Substitutions in a minibinder against an archaeal ArsR family regulator

The target was an ArsR family transcriptional regulator from a Thermoproteota archaeon, possibly a single domain of it. The site was largely helical, drawing on the target's N-terminal helix and the stretch from Asp71 to Ser93.

Target sequence: MEEDKEAAEVFQALASEVRIRIVKSLKEGPKTWSELMFSLKVNPKILDESLKKLIKAGVVVKEKNKYRLTDLGDYILQIITPIAELAITVINSFLYGLTSTKKKEQSK

Starting minibinder, 87 residues: SVHMNITNPAERRRFRRVSRTIRKPGIKFLIKIYKRFDAMGPAGEEIVEMAEDILEKLKADLKELMDDDDSFDFSEVDEILRKKHAR

The two are predicted to dock like this:
């Protein structure tokens, strides 16, 4: 109920390619709106809406003219990153695993 | 990393709830990945090892976050980690 709503807000805030890019960019450190706009090259209205959703979910906070990850946002990214790396490895294994059997046997 | 510096009790409770809620389905998903690629034998070994490492960390973190009234069935994770450590 209450915890389901809080978790759903976090998941929904990160259910967007643009919002994930914002969060990854802010992992490098706090950034201004202009720095985010130039680095991500997204529509200004989309950037504003995305930042609002991330702030509402508690993933991002605005301090003066800069945006930064909250502790929750940084923690969520830490969970997602290794799972994303696993997913990439799965995709690569599928693309190469069907055709790389001879190379693997020779290297043994 | 984020466990130690949240001094407001309400904010700490919110952080713990959200963190538990995210980690439980993450563990269940990783068990499914493990089983699928473990069944492939040597061809799945890299993915199996990555899943094992992530499961070990997620279990440790979830246990730290759980309250006395919270419960989660770790039996499948524990079997996976037993096999990992036996190698």
């Amino acid at each position: 109920m209450e915890e389901d709503k809080e978790a759903a807000e976090v998941f929904q805030a990160l259910a967007s390619e643009v919002r994930i890019r914002i969060v990854k960019s802010l992992k490098e450190g706090p950034k201004t709106w202009s720095e985010l706009m130039f680095s991500l090259k997204v529509n200004p209205k989309i950037l504003d809406e995305s930042l609002k959703k991330l702030i509402k979910a508690g993933v991002v906070v605005k301090e003066k003219n800069k945006y930064r990850l909250t502790d929750l946002g940084d923690y969520i990214l830490q969970i997602i990153t290794p799972i994303a790396e696993l997913a990439i490895t799965v995709i690569n294994s599928f693309l190469y695993g069907l055709t790389s059997t001879k190379k693997k046997e020779q290297s043994k | 990393s984020v466990h130690m510096n949240i001094t407001n009790p309400a904010e700490r409770r919110r952080f713990r709830r959200v963190s538990r809620t995210i980690r439980k389905p993450g563990i269940k998903f990783l068990i499914k990945i493990y089983k699928r690629f473990d069944a492939m034998g040597p061809a799945g070994e890299e993915i199996v090892e990555m899943a094992e490492d992530i499961l070990e960390k997620l279990k440790a973190d979830l246990k730290e976050l759980m309250d006395d009234d919270d419960s989660f069935d770790f039996s499948e994770v524990d079997e996976i980690l037993r096999k990992k450590h036996a190698r």

All structures and effects on binding were computed predictions, and none was measured. The starting design, which could not be placed reliably on the target, served as the initial running best.

Candidate 1. My read on I47T was a probable loss in predicted affinity. The substitution put a smaller, more polar side chain in the binder's second helix. Neither version had a dependable pose, so no contact could account for the loss.

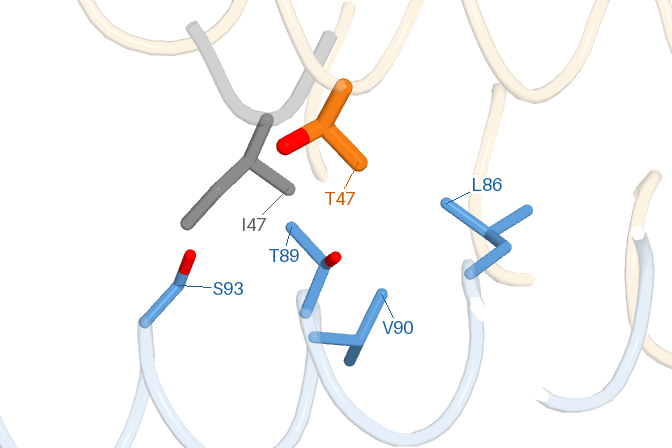
I47T near target Leu86, Thr89, Val90 and Ser93, with the old side chain in gray, the new one in orange and target residues in blue. Throughout, dashed lines are the polar contacts of just the one model drawn; the description keeps to bonds found in a majority of the models.

Candidate 2. With I22M in the sequence, computed affinity was essentially unchanged. A branched hydrophobic side chain in the binder's first helix became a flexible one. The placement stayed uncertain, and Ile22 was retained.

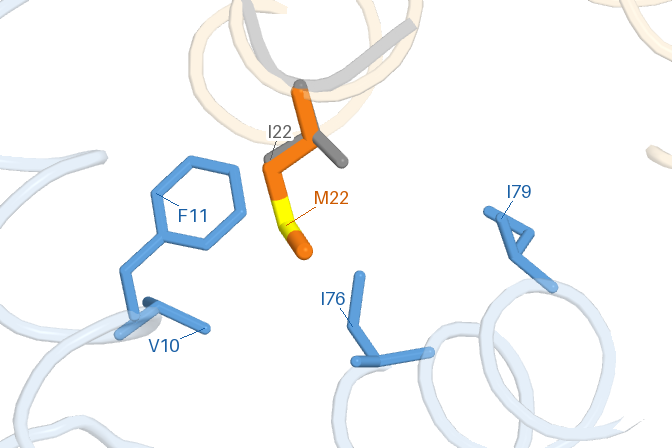
I22M near target Val10, Phe11, Ile76 and Ile79.

Candidate 3. According to the prediction, the V18N variant bound worse than the running best. Asparagine is polar and a poor helix former, and either property might have hurt the binder's first helix. There were no trustworthy contacts to check this against.

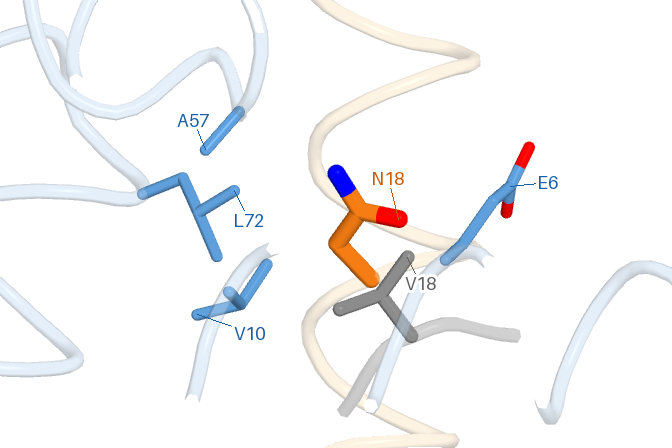
V18N near target Glu6, Val10, Ala57 and Leu72.

Candidate 4. I read I47F as a likely drop in modelled affinity. Phenylalanine kept this second-helix position hydrophobic but added a rigid ring. The pose remained unresolved, though the result suggested that hydrophobicity alone was not enough here.

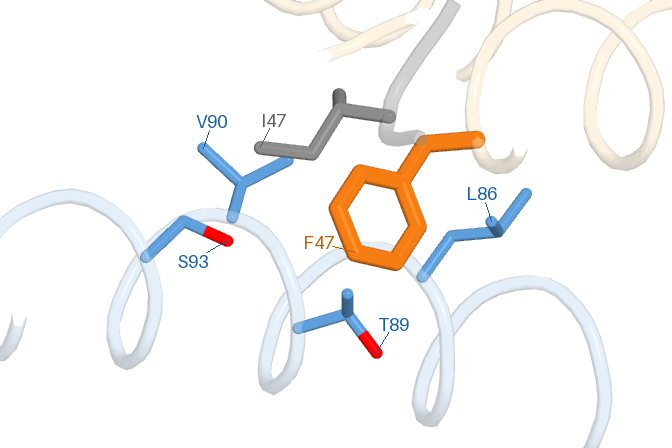
I47F near target Leu86, Thr89, Val90 and Ser93.

Candidate 5. Once I47E was in place, expected affinity was lower, again without a reliable pose. Polar, aromatic and acidic replacements had now all fared worse than the binder's Ile47, from which I inferred a preference for an aliphatic side chain.

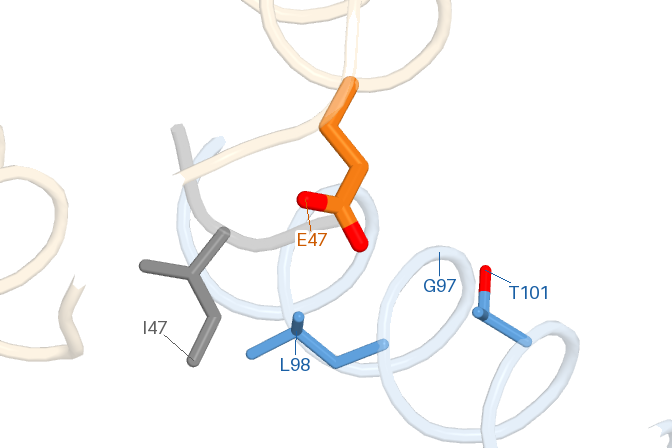
I47E near target Gly97, Leu98 and Thr101, with the old binder laid onto the new pose.

Candidate 6. The S1T+I54F variant was predicted to bind less well than the running best. One substitution added a methyl group at the binder's N-terminus, and the other put a ring in its second helix. Their effects could not be separated, and the uncertain placement offered no explanation.

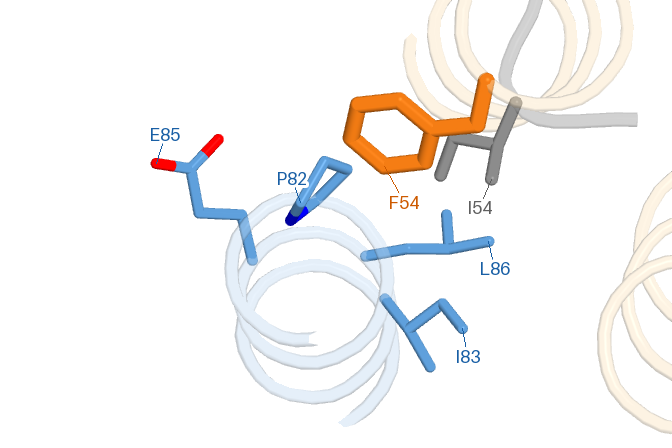
I54F near target Pro82, Ile83, Glu85 and Leu86.

Candidate 7. For V2I, my read was probably no real difference in predicted affinity. This conservative change in the binder's N-terminal loop left the pose undetermined. The starting design remained the running best.

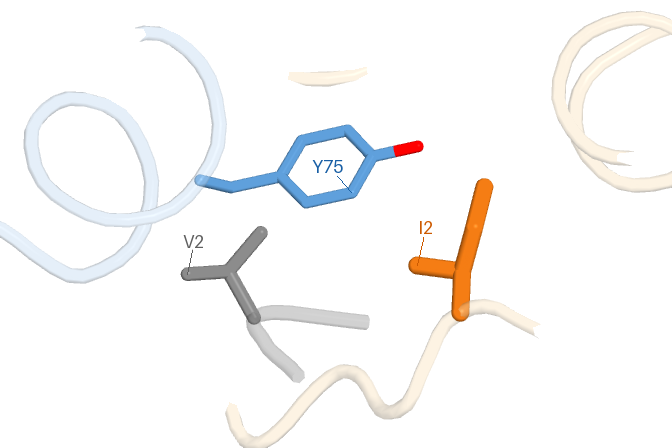
V2I near target Tyr75, with the old binder laid onto the new pose.

Candidate 8. With M50Q introduced, computed affinity was higher. The binder now had a credible pose, with Gln50 of its second helix resting against target Leu86. Glutamine can lay its methylene groups on a hydrophobic neighbour while its amide stays in water, but without a reliable earlier pose the cause of the gain was unclear. M50Q was carried forward.

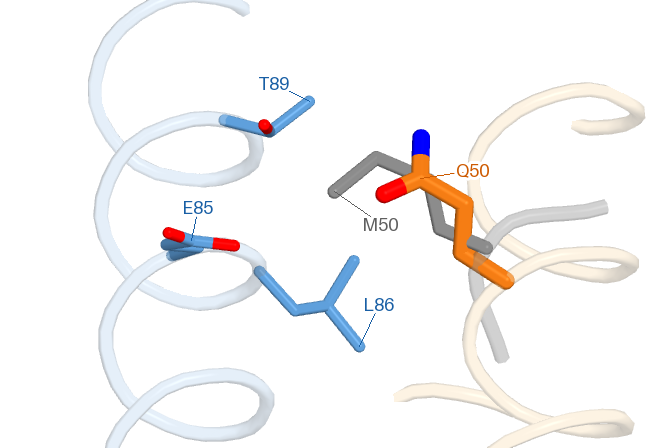
M50Q near target Glu85, Leu86 and Thr89.

Candidate 9. The prediction had R23V+K32D binding far better than the running best. In the binder's first helix, Arg23 had leaned on target Ile79, whereas Val23 met target Tyr75. Position 32 made no consistent target contact as lysine or aspartate.

The interface also rearranged. Binder Val18 moved from target Ile76 to Glu6, binder Ile6 reached target Asp71, and binder Ile54 reached target Ile83, while binder Phe37 left target Phe94. A compact, uncharged valine may have let the helix settle on this hydrophobic surface, but neither substitution was tested alone. Both were kept.

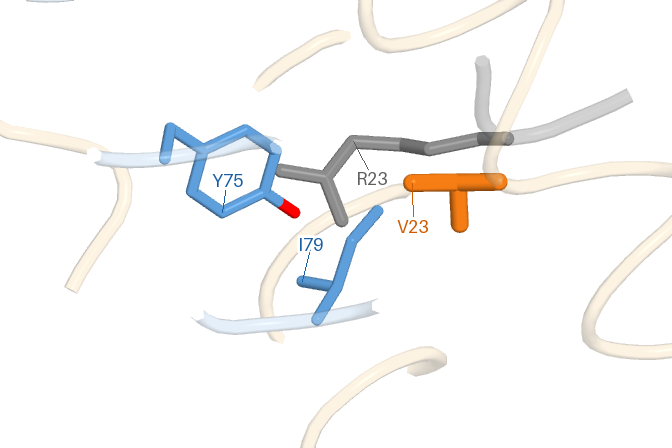
R23V near target Tyr75 and Ile79.

Candidate 10. My read on L30F was a large loss in predicted affinity. Leu30, in the binder's first helix, had only grazed target Ile83 and Leu86, and Phe30 pressed against both. Meanwhile binder Met4, Ile22 and Leu58 lost contact with target Asp71, Ile76 and Ile79, respectively. The ring probably acted as a wedge, gaining local contact at the expense of the wider fit. Leu30 stayed.

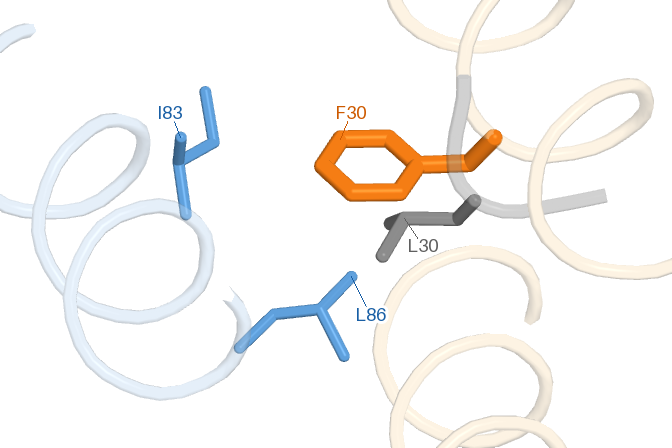
L30F near target Ile83 and Leu86.

Candidate 11. Once P25M was in the sequence, expected affinity rose. Pro25, in the binder's first helix, had no persistent partner on the target. Met25 reached target Phe11, and binder Ile22 gained contact with target Val10. The benefit could have come from covering these hydrophobic residues, from restoring the helical backbone hydrogen bond that proline cannot donate, or from both. This became the running best.

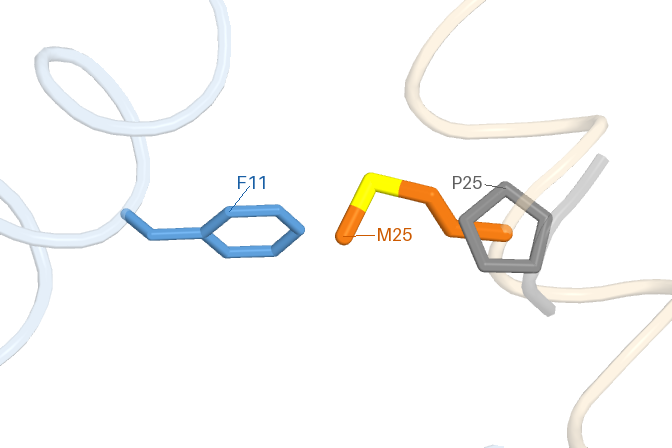
P25M near target Phe11.

Candidate 12. According to the prediction, G26L+Q50M bound better than the running best. Gly26, in the binder's first helix, had scarcely reached target Ile83, while Leu26 nestled against both Ile79 and Ile83. Restoring binder Met50 extended that position's contact from target Leu86 to Glu85 and Thr89 as well. Binder Thr21 gained target Glu3, although binder Met25, Phe29 and Ile47 lost target Phe11, Ile83 and Thr89, respectively.

Leucine plausibly filled a hydrophobic gap and steadied the helix, but the credit could not be divided. Since glutamine had beaten methionine in candidate 8, the preference at position 50 might have depended on its surroundings. Both substitutions were carried forward.

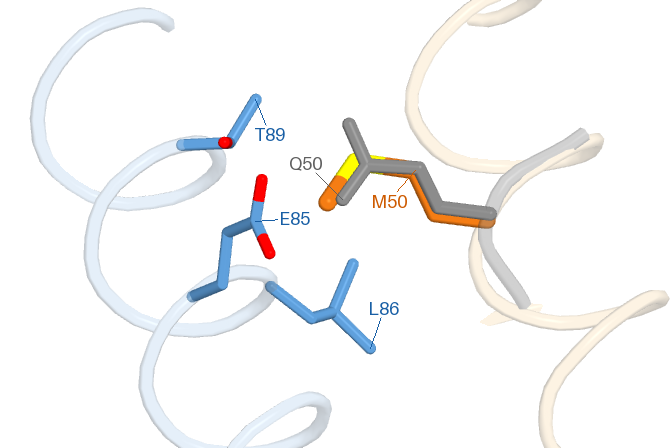
Q50M near target Glu85, Leu86 and Thr89.

Candidate 13. I read S19D as a probable fall in modelled affinity. Serine and aspartate both lay against target Tyr75 from the binder's first helix. Binder Phe15 gained target Thr70, but binder Ile6 left target Asp71, and binder Arg14 lost its hydrogen bond to the backbone of target Ala57. Binder Glu11 also moved away from the like charge of Asp71, which did not rescue the result. A partly buried carboxylate may have displaced this end of the helix. Ser19 was retained.

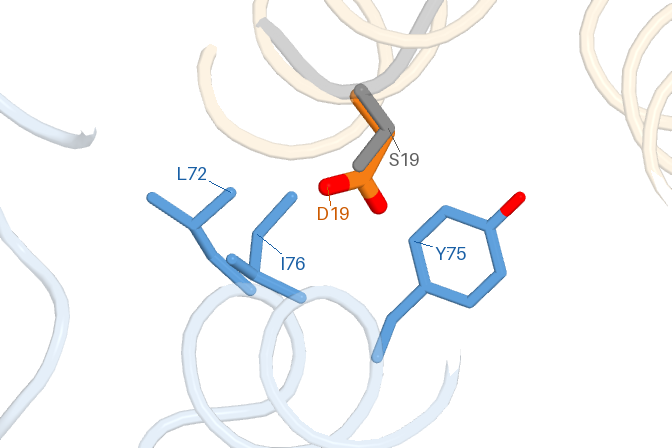
S19D near target Leu72, Tyr75 and Ile76.

Candidate 14. With I6F in place, computed affinity stayed about the same. In the binder's N-terminal loop, Ile6 had touched target Asp71, and Phe6 touched Arg68 too. The backbone of binder Asn5 formed a hydrogen bond to Asp71, and binder Glu11 no longer sat close to that acid. These apparently helpful changes brought no predicted benefit, so the running best stood.

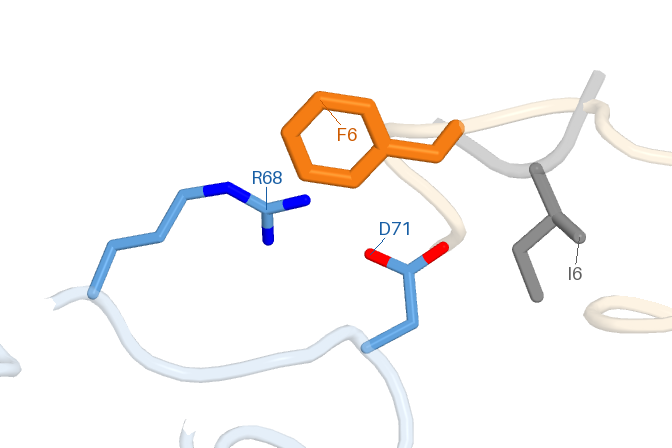
I6F near target Arg68 and Asp71.

Candidate 15. The S19P+L26M variant was predicted to bind far worse than the running best. In the binder's first helix, Pro19 added target Leu72 to the serine's contact with Tyr75. Met26 kept the leucine's contact with target Ile83 but traded Ile79 for Phe11. Binder Arg14 lost its hydrogen bond to target Ala57, and binder Phe15 and Glu11 drew away from target Asp71. Proline may have distorted the helix, or methionine may have fitted less snugly; the pairing left this open. Neither was kept.

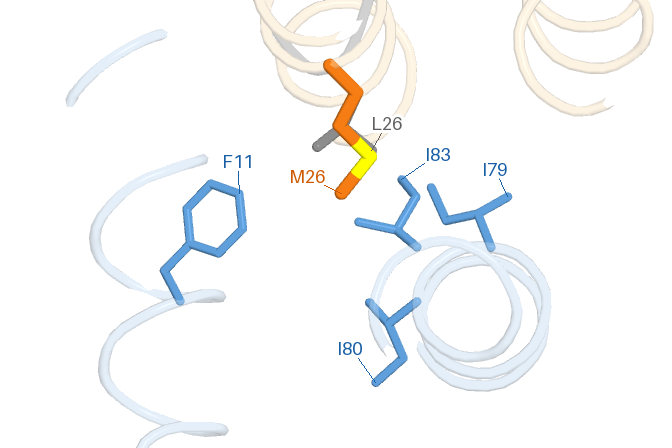
L26M near target Phe11, Ile79, Ile80 and Ile83.

Candidate 16. My read on I6S was no real change in predicted affinity. The binder loop exchanged Ile6's contact with target Asp71 for backbone hydrogen bonds from Ser6 and Asn5. Binder Arg20 formed a salt bridge with target Glu3, and binder Glu11 again moved away from Asp71. With isoleucine, phenylalanine and serine performing alike, this position appeared tolerant, and Ile6 stayed.

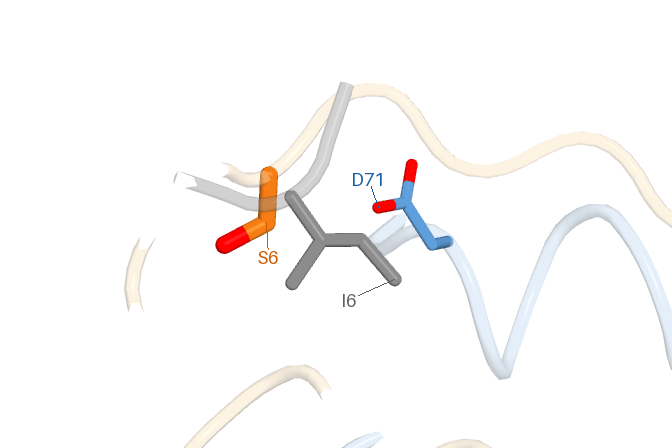
I6S near target Asp71.

The overall best was candidate 12, which had a confidently modelled interface and was predicted to bind far better than the start. It carried R23V+P25M+G26L+K32D, with position 50 back at its original methionine.

Final sequence: SVHMNITNPAERRRFRRVSRTIVKMLIKFLIDIYKRFDAMGPAGEEIVEMAEDILEKLKADLKELMDDDDSFDFSEVDEILRKKHAR

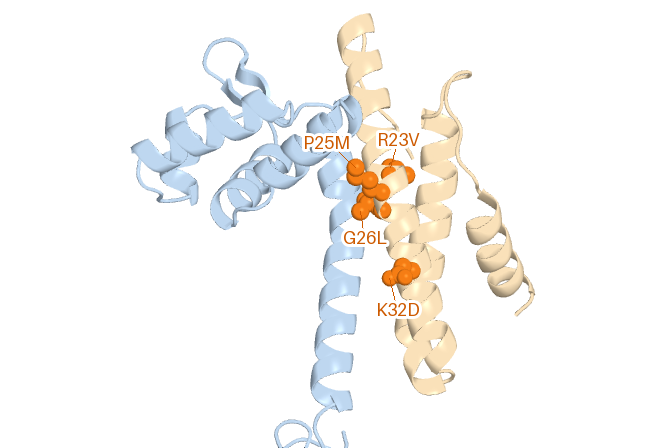
The whole final complex, with the target in pale blue, the binder in pale orange and side chains that differ from the start as orange spheres.

The predictions favored two binder helices covering the target's hydrophobic surface, mostly with aliphatic side chains. On the first, Ile22 met target Ala7, Val10, Phe11 and Ile76, Met25 met Ala7, and Leu26 covered Ile79 and Ile83. Binder Phe15, Ser19 and Val23 gathered around target Tyr75, and binder Val18 lay against target Glu6 and Leu72. On the second helix, Ile47, Met50, Ile54 and Leu58 followed the target from Val90 through Leu86 and Ile83 to Ile79.

Polar partners lined the edges, though none was substituted directly. Binder Arg14 and Arg17 formed salt bridges with target Glu6, while binder Arg14, Lys57 and Asp61 hydrogen-bonded to target Ala57, Gln78 and Tyr75, respectively.

On the binder, the predictions favored keeping isoleucine at 47, valine at 18 and a small neutral residue at 19. They argued against a ring at 30, aspartate at 19 and, less certainly, proline within the first helix. Extra contacts from the N-terminal loop made little difference, and a larger side chain was a poor trade when it appeared to unseat the surrounding interface.